# Nanobody swaps against a Paenibacillaceae dehydrogenase

A bulky tryptophan on a helix is the landmark of this largely helical site on a Paenibacillaceae dehydrogenase, shown here as what may be a single domain. The binder is a nanobody. All structures and binding outcomes on this page come from computation, not experiment.

Target sequence: MKHQAKNQQPELPKARNIRRTCQSELYRAIKRMKVWIPEDKVKAAEKLYFQKVAANLVWIHENRSNRQKQLEWWEAHVCDELVAILEVDRQRFADAFKDAYGG

Starting nanobody: QVQLVESGGGLVQSGDSLRLSCTASGRDFSLYNLGWYRQAPGKRRELVADIFPFDVTNYADSVKGRFTISRDNTKDTVYLQMNSLKPEDTAVYYCNADRGFGSPDYWGKGTQVTVSS

Co-folded model of the target and the binder:
Amino acid sequence: MKHQAKNQQPELPKARNIRRTCQSELYRAIKRMKVWIPEDKVKAAEKLYFQKVAANLVWIHENRSNRQKQLEWWEAHVCDELVAILEVDRQRFADAFKDAYGG
Amino acid sequence: QVQLVESGGGLVQSGDSLRLSCTASGRDFSLYNLGWYRQAPGKRRELVADIFPFDVTNYADSVKGRFTISRDNTKDTVYLQMNSLKPEDTAVYYCNADRGFGSPDYWGKGTQVTVSS
Repeated sequence: MKHQAKNQQPELPKARNIRRTCQSELYRAIKRMKVWIPEDKVKAAEKLYFQKVAANLVWIHENRSNRQKQLEWWEAHVCDELVAILEVDRQRFADAFKDAYGG
Repeated sequence: QVQLVESGGGLVQSGDSLRLSCTASGRDFSLYNLGWYRQAPGKRRELVADIFPFDVTNYADSVKGRFTISRDNTKDTVYLQMNSLKPEDTAVYYCNADRGFGSPDYWGKGTQVTVSS
């Protein structure tokens, strides 16, 4: 049996909102590190982060009320790839990201 | 559960085009990560192209500019348009689907593509 009308299904965030959130979270983390990073590296990191969220959309949505669980996922599966692109210290970046998360 | 059925393979000549299709059974097709992989004899299976929610696409370097992945959520189908085919594209092409972290992968049985010189 097919799903009922649209108003009975959970509403997922739209692509534009997810891109904006990824951009904002990275900006806040980078700002806290007080280092300058070339714009092309920042844009590449934003693209990668957005791709990671899009690929895991269902899990992220199901855990949307659990900030700690989302941060653990991010640190385990996303952080290192962002560090490689941004060419920053992993520990400083991870700490800055977690400090800025939600914020 | 998701079942995946590929079609559109065949024998073609170098320079020809083919379009592969993969039809999925299951719910919430638009939420799946979908991909095409290929395996030539004696080689490892390799990613050719994938497409995530919001139509985020990635391509292997060897096929960029020649192949295009797309999907039609109204038909529960993902496509691989293969242009300018070369003999080195000869392989069994497999459709793959997953929902990311914590979810199992699903694979089709594959469709043969053979490109003669």

Numbering runs sequentially along each chain rather than following an antibody scheme. Every swap is in the nanobody, and each design is built on and compared with the baseline, the best design so far.

In the starting model, the nanobody's CDR3 lays Phe101 against target Trp59, Trp73 and His77, with a backbone hydrogen bond to target Asn56. In CDR2, Phe54 meets target Ala15, Ile18, Phe50 and Leu57. In CDR1, Asn33 hydrogen-bonds to the backbone of target Ala55.

## Pro53Phe, Phe54Tyr and Phe101Tyr

With these swaps, predicted affinity is much lower. Pro53 of CDR2 originally rests on target Ala54, but the variant has no reliable placement, so its contacts are unknown. One possible cost is bringing the Tyr54 hydroxyl into a hydrophobic patch.

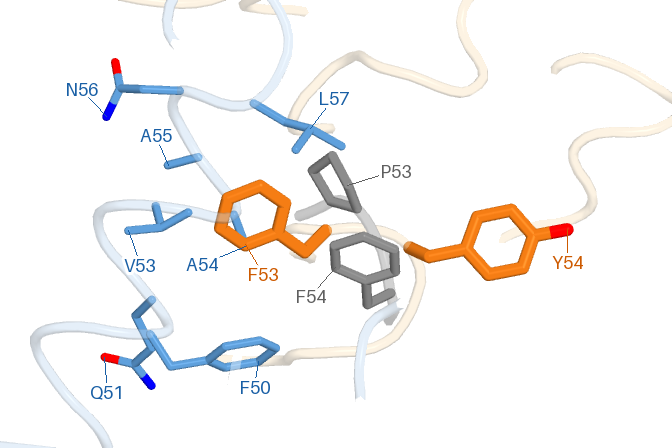
Phe54Tyr and Pro53Phe overlaid on the baseline pose near target Phe50, Ala54 and Leu57, with old side chains gray, new ones orange and target residues blue. In every panel, a dashed line is a polar contact in that particular model; the description keeps to bonds found in a majority of the models.

## Asn33Ala and Gly100Val

This pair makes a far poorer predicted binder, with no dependable pose. Alanine cannot supply Asn33's side-chain hydrogen bond to target Ala55. Valine also adds branching in CDR3 where Gly100 just grazes target Ala55 and Asn56, so either swap could be responsible.

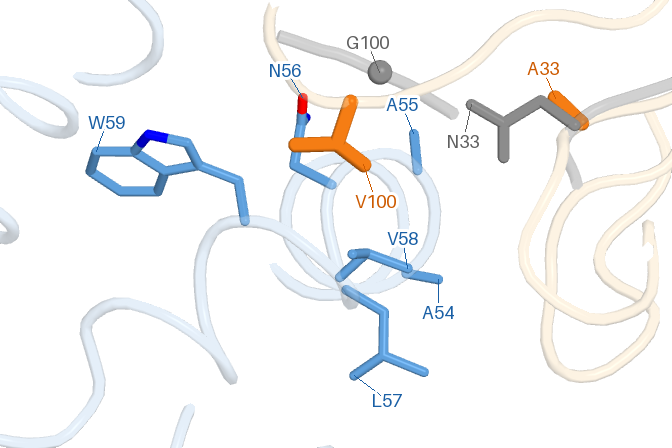
Gly100Val and Asn33Ala overlaid on the baseline pose near target Ala55 and Asn56.

## Arg27Ile, Leu31Pro and Asn33Tyr

The design scores far below the baseline and cannot be placed with confidence. In the baseline's CDR1, Arg27 has no steady contact, while Leu31 lies against target Leu12 and Val58. Proline may distort that loop, and tyrosine may be too large for Asn33's spot beside target Ala55.

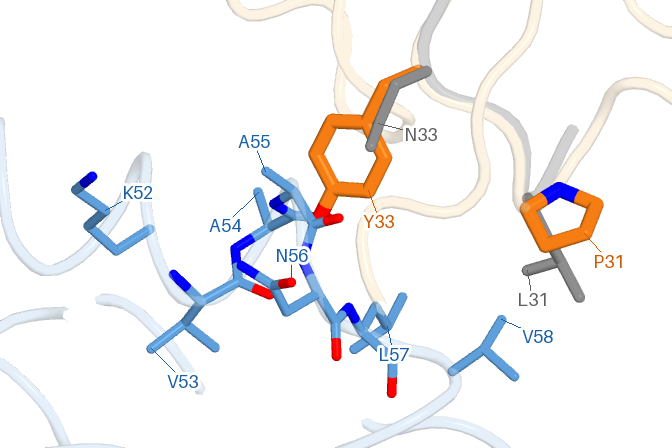
Asn33Tyr and Leu31Pro overlaid on the baseline pose near target Ala55 and Val58.

## Arg99Phe and Phe101Thr

Predicted binding is reduced by these CDR3 swaps, and the pose becomes uncertain. Arg99 had leaned on target Val58. Threonine offers much less surface than Phe101 did to target Trp59, Trp73 and His77, a plausible source of the loss.

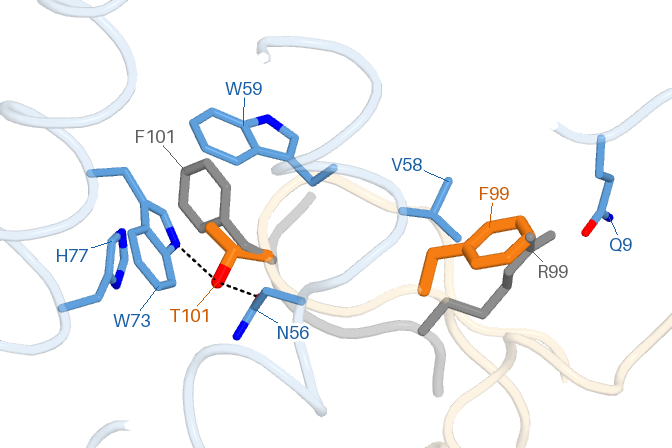
Phe101Thr and Arg99Phe with target Val58, Trp59, Trp73 and His77.

## Val56His, Asn58Tyr and Phe101Tyr

This design is expected to be a much weaker binder, and no trustworthy pose emerges. In the baseline's CDR2, Val56 sits against target Phe50 and Gln51, and Asn58 brushes that same glutamine. Rings at both positions may crowd this edge, though the three swaps cannot be separated.

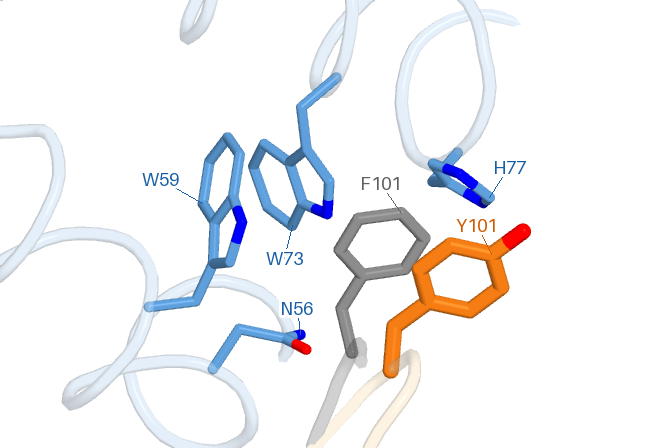
Phe101Tyr overlaid on the baseline pose near target Trp59, Trp73 and His77.

## Asn58Lys, Arg99Lys and Gly100Tyr

Predicted affinity is far lower, and the binder's position is unresolved. Lysine adds charge at 58, beside target Gln51, and keeps it at 99, beside target Val58. Tyrosine at 100 is the most drastic change and may need room or backbone angles that only a glycine allows.

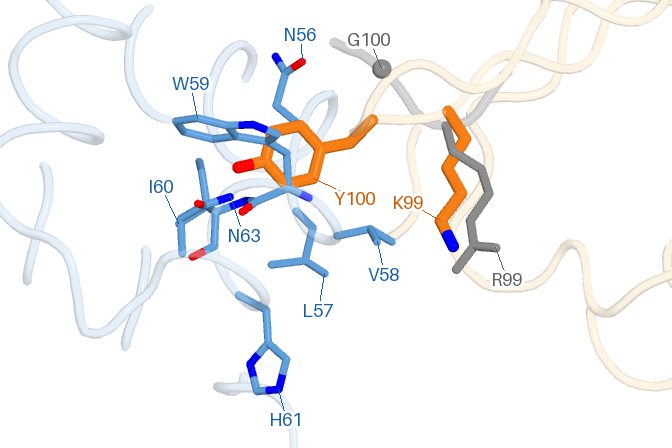
Gly100Tyr and Arg99Lys overlaid on the baseline pose near target Asn56, Val58 and Trp59.

## Phe101Tyr and Ser103Gly

The pair gives a better predicted binder and becomes the baseline. Tyr101 keeps phenylalanine's contacts with target Trp59, Trp73 and His77 and the backbone bond to target Asn56. Position 103 has no steady contact before or after, and Pro53 loosens against target Ala54.

These contacts do not explain the gain. The hydroxyl or a more flexible CDR3 might help. Tyr101 is evidently tolerated here, which points to its companion swaps in the earlier losses.

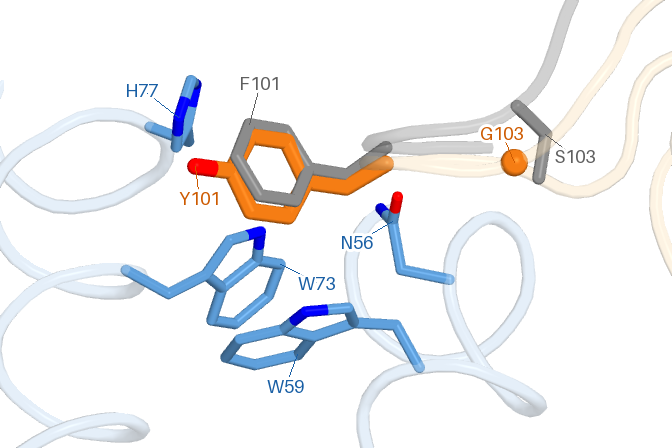
Phe101Tyr and Ser103Gly with target Asn56, Trp59, Trp73 and His77.

## Ser30Arg, Leu34Met and Asn58Asp

These swaps score below the new baseline. In CDR1, Arg30 gains a faint touch on target Leu12, while position 34 still has no steady contact. Asp58 skims target Gln51 as asparagine did. Nothing in these contacts accounts for the drop.

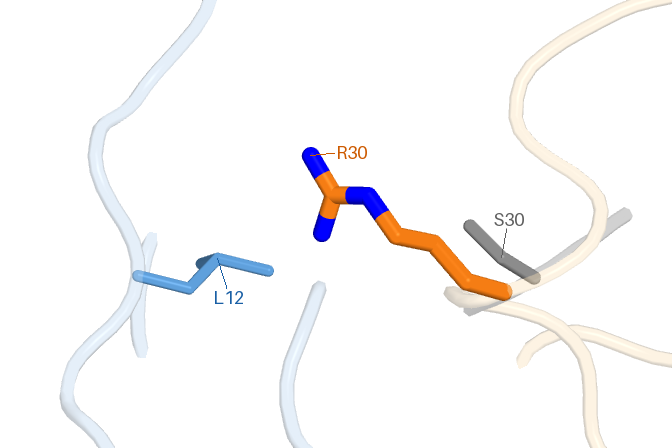
Ser30Arg with target Leu12.

## Ser30Arg, Pro53Phe and Pro104Gly

Predicted binding is sharply reduced, with no credible pose. In the baseline, Pro53 only grazes target Ala54 and Leu57, and neither Ser30 nor Pro104 makes steady contact. Losing Pro104 next to Gly103 may leave CDR3 too loose.

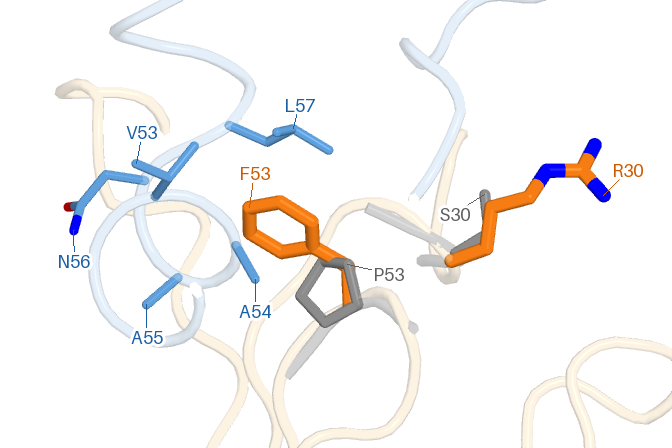
Pro53Phe and Ser30Arg overlaid on the baseline pose near target Ala54 and Leu57.

## Asn33Gln, Phe52Asn and Val56Met

This combination is a poorer predicted binder. Gln33 loses the hydrogen bond to target Ala55, and Asn52 in CDR2 keeps target Ala54 but lets go of Ala55. Met56 retains target Phe50 and Gln51.

The pose shifts, bringing Leu31 onto target Pro13 and Leu57, and Tyr32 onto target Val58. These additions apparently do not repay the weakened hold on target Ala55.

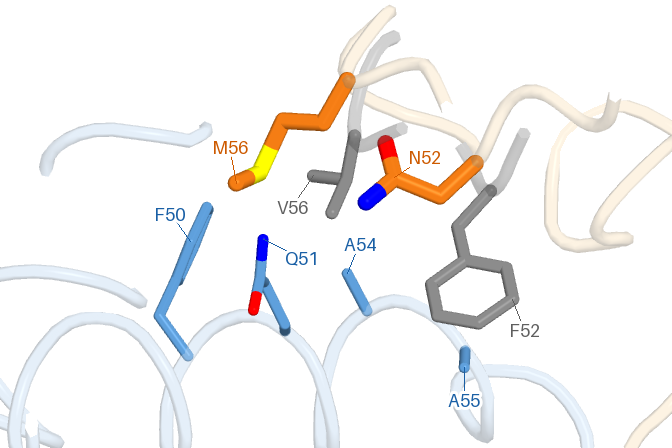
Val56Met and Phe52Asn with target Phe50, Gln51, Ala54 and Ala55.

## Ser30Arg, Pro53Phe and Asp105Gly

Predicted affinity is much higher, and all three swaps enter the baseline. Where proline made only glancing contact, Phe53 packs against target Leu12, Ala54, Leu57 and Val58, while Leu31 eases off target Leu12. Positions 30 and 105 have no steady contact before or after.

A large ring covering this hydrophobic patch is the likeliest explanation. Yet the same swaps at 30 and 53 fared badly alongside Pro104Gly, so the accompanying CDR3 change matters too.

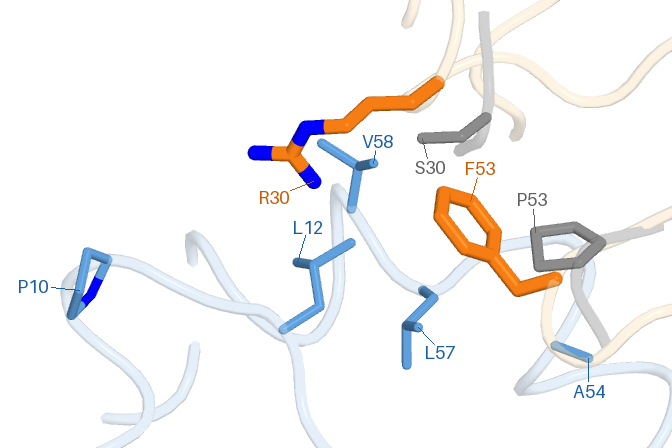
Pro53Phe and Ser30Arg with target Leu12, Ala54, Leu57 and Val58.

## Phe53Trp and Tyr101Leu

The design scores well below the baseline and lacks a reliable pose. Tryptophan may overfill the space Phe53 occupies between target Leu12 and Leu57. Leucine is hydrophobic but lacks the flat face that Tyr101 presents to the target's rings.

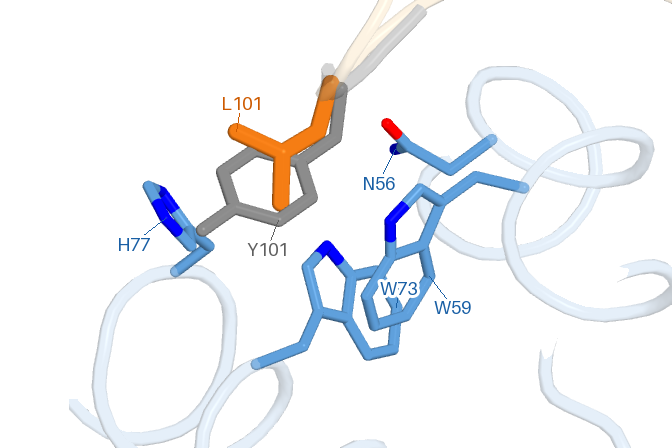
Tyr101Leu with target Trp59, Trp73 and His77.

## Leu31Val, Phe52Asn and Tyr101Phe

A much weaker binder is expected from these swaps, and its placement is uncertain. Leu31 had only brushed target Leu12 and Val58, and Phe101 sat well in the starting model. Suspicion therefore falls on removing Phe52's ring from target Ala54 and Ala55, though that swap is not isolated.

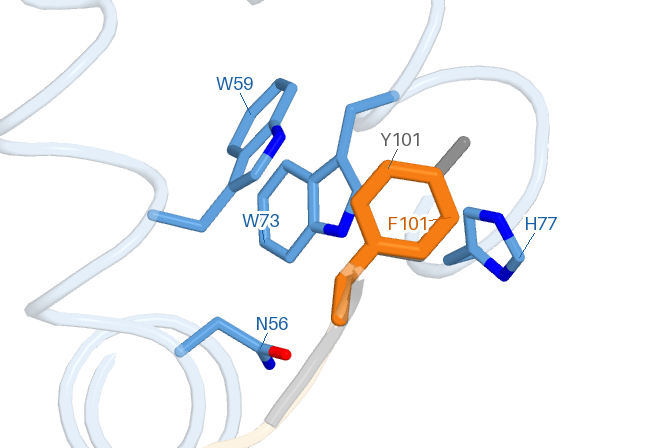
Tyr101Phe with target Trp59, Trp73 and His77.

## Phe52Asn, Asn58Tyr and Tyr101Pro

Predicted binding is greatly reduced, and the model settles on no firm pose. The design removes the rings facing target Ala55 and Trp59 while adding bulk beside target Gln51. Losing two packing surfaces at once probably outweighs anything Tyr58 offers.

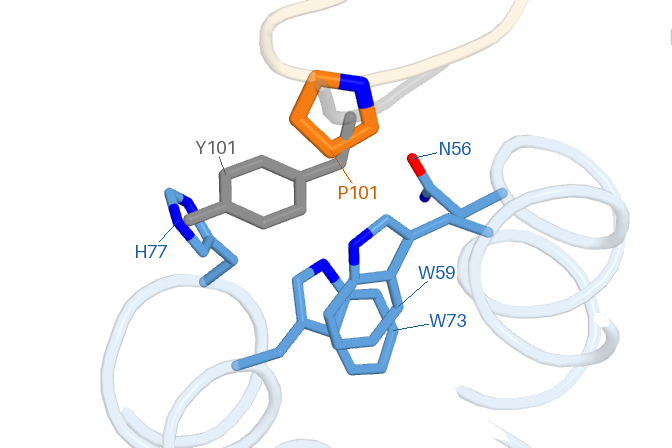
Tyr101Pro overlaid on the baseline pose near target Trp59, Trp73 and His77.

## Asn33Thr, Phe54Leu and Tyr101Leu

This is a much poorer predicted binder, with no dependable placement. Baseline Phe54 spans target Lys14, Ala15, Ile18, Phe50, Ala54 and Leu57, which leucine may be too small to cover. Thr33 may fall short of the target Ala55 backbone, and Leu101 gives up the ring beside target Trp59.

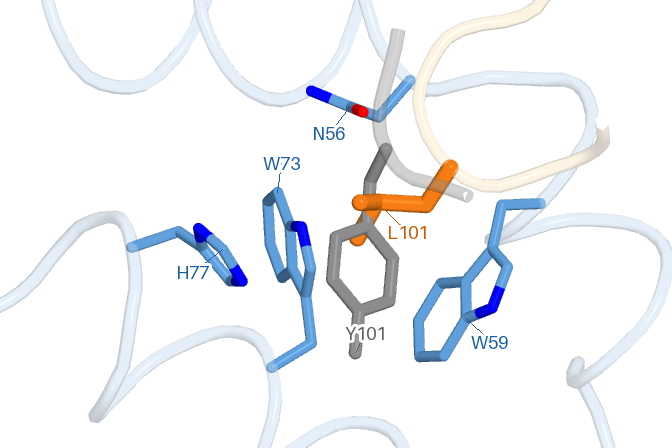
Tyr101Leu with target Asn56, Trp59, Trp73 and His77.

## Phe52Leu, Phe53Pro and Tyr101Pro

Predicted affinity is far lower. Leu52 keeps target Ala55 but loses Ala54. Pro53 holds target Ala54 and Leu57 but releases Leu12 and Val58, and Leu31 returns to target Leu12.

Pro101 touches target Asn56 and Trp59, and its backbone hydrogen bond moves to the latter, but target Trp73 and His77 are out of reach. Each smaller side chain covers less of the target, which likely explains the loss.

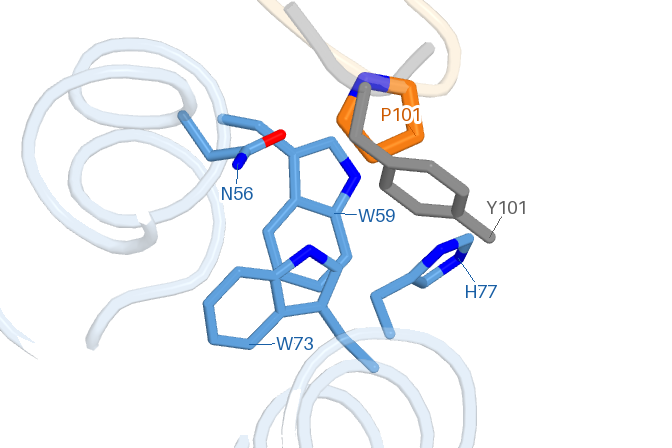
Tyr101Pro with target Asn56, Trp59, Trp73 and His77.

## Leu34Met, Asn58Asp and Asp98Asn

These swaps improve predicted binding and are carried forward. Asp58 now packs against target Gln51, which asparagine only skimmed, and Val56 gains target Ala54. Positions 34 and 98 still have no steady contact.

A snugger CDR2 edge may help. However, Leu34Met and Asn58Asp were part of a poorer design earlier, so the gain may depend on Asp98Asn in CDR3 or on the changed baseline.

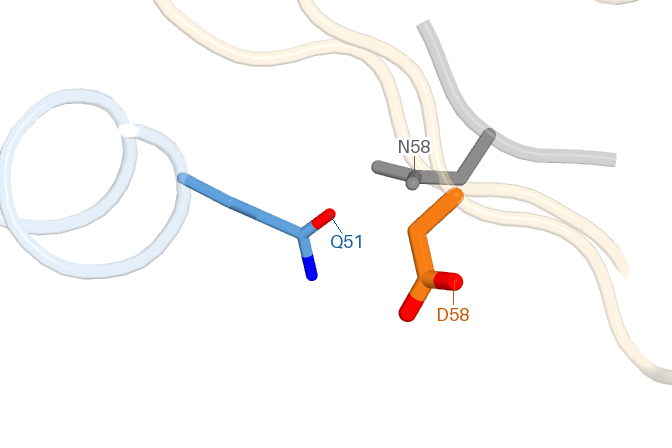
Asn58Asp with target Gln51.

## Leu31Lys, Phe52Trp and Arg99Lys

The design is expected to be a weaker binder. Trp52 meets the same target Gln51, Ala54 and Ala55 as phenylalanine, while Asp58 loses its packing on target Gln51. Lys31 and Lys99 keep only light touches on target Val58, dropping those on target Leu12, Ala55 and Glu62. The larger ring finds no new partner and may disturb its neighbors.

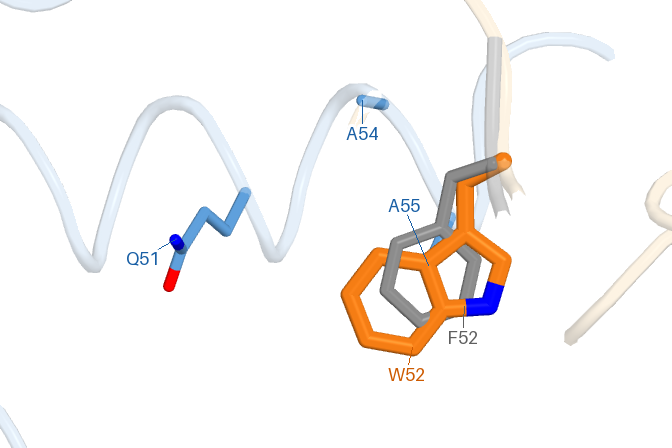
Phe52Trp with target Gln51, Ala54 and Ala55.

## Asn33Pro, Phe54Asn and Tyr101Trp

These swaps score far below the baseline, leaving the pose undetermined. Proline cannot donate Asn33's hydrogen bond to target Ala55, and Asn54 puts a polar group where a ring met target Ile18 and Phe50. With those changes present, the fit of Trp101 against target Trp59 cannot be judged.

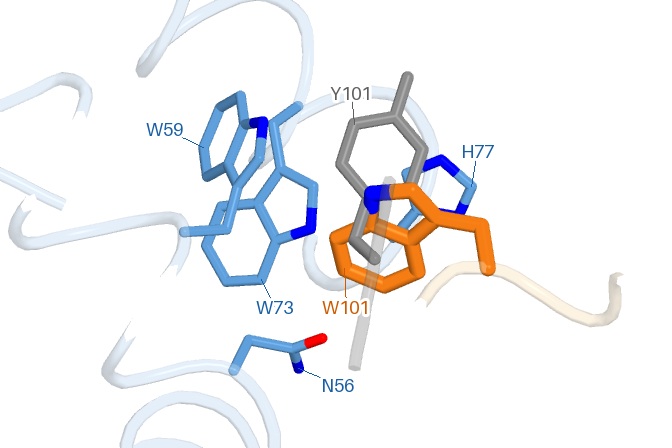
Tyr101Trp overlaid on the baseline pose near target Trp59, Trp73 and His77.

## The best design

The best design carries Ser30Arg, Leu34Met, Pro53Phe, Asn58Asp, Asp98Asn, Phe101Tyr, Ser103Gly and Asp105Gly. Its predicted affinity is much higher than the starting nanobody's, and its interface is modelled with confidence.

Final nanobody: QVQLVESGGGLVQSGDSLRLSCTASGRDFRLYNMGWYRQAPGKRRELVADIFFFDVTDYADSVKGRFTISRDNTKDTVYLQMNSLKPEDTAVYYCNANRGYGGPGYWGKGTQVTVSS

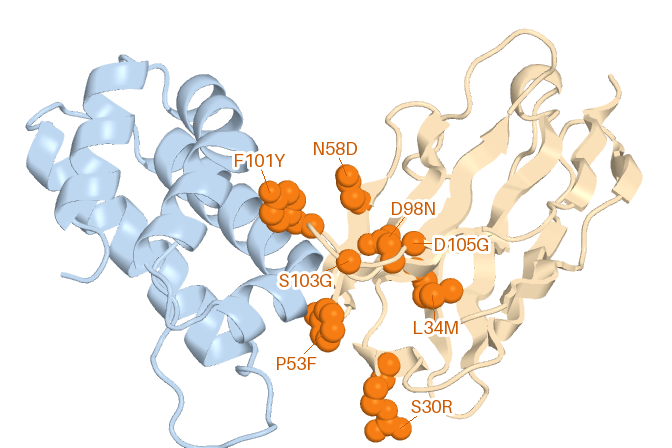
The final complex, with the target pale blue, the nanobody pale orange and side chains that differ from the start as orange spheres.

## What this target wants

The predictions favor a run of phenylalanines in CDR2: Phe52 over target Ala54 and Ala55, Phe53 on target Leu12, Leu57 and Val58, and Phe54 against target Ile18 and Phe50. Val56 and Asp58 line the edge at target Gln51. They also favor Asn33 bonded to the target Ala55 backbone, and tyrosine or phenylalanine at 101 against target Trp59, Trp73 and His77, with a backbone bond to target Asn56.

Designs that replace Asn33, Gly100 or Pro104, shrink the rings at the interface or enlarge them to tryptophan all score lower, so such swaps are best avoided. Since every design combines swaps, these preferences are inferences. Each predicted gain also includes a CDR3 swap with no steady target contact, suggesting that the residues around the anchors deserve attention too.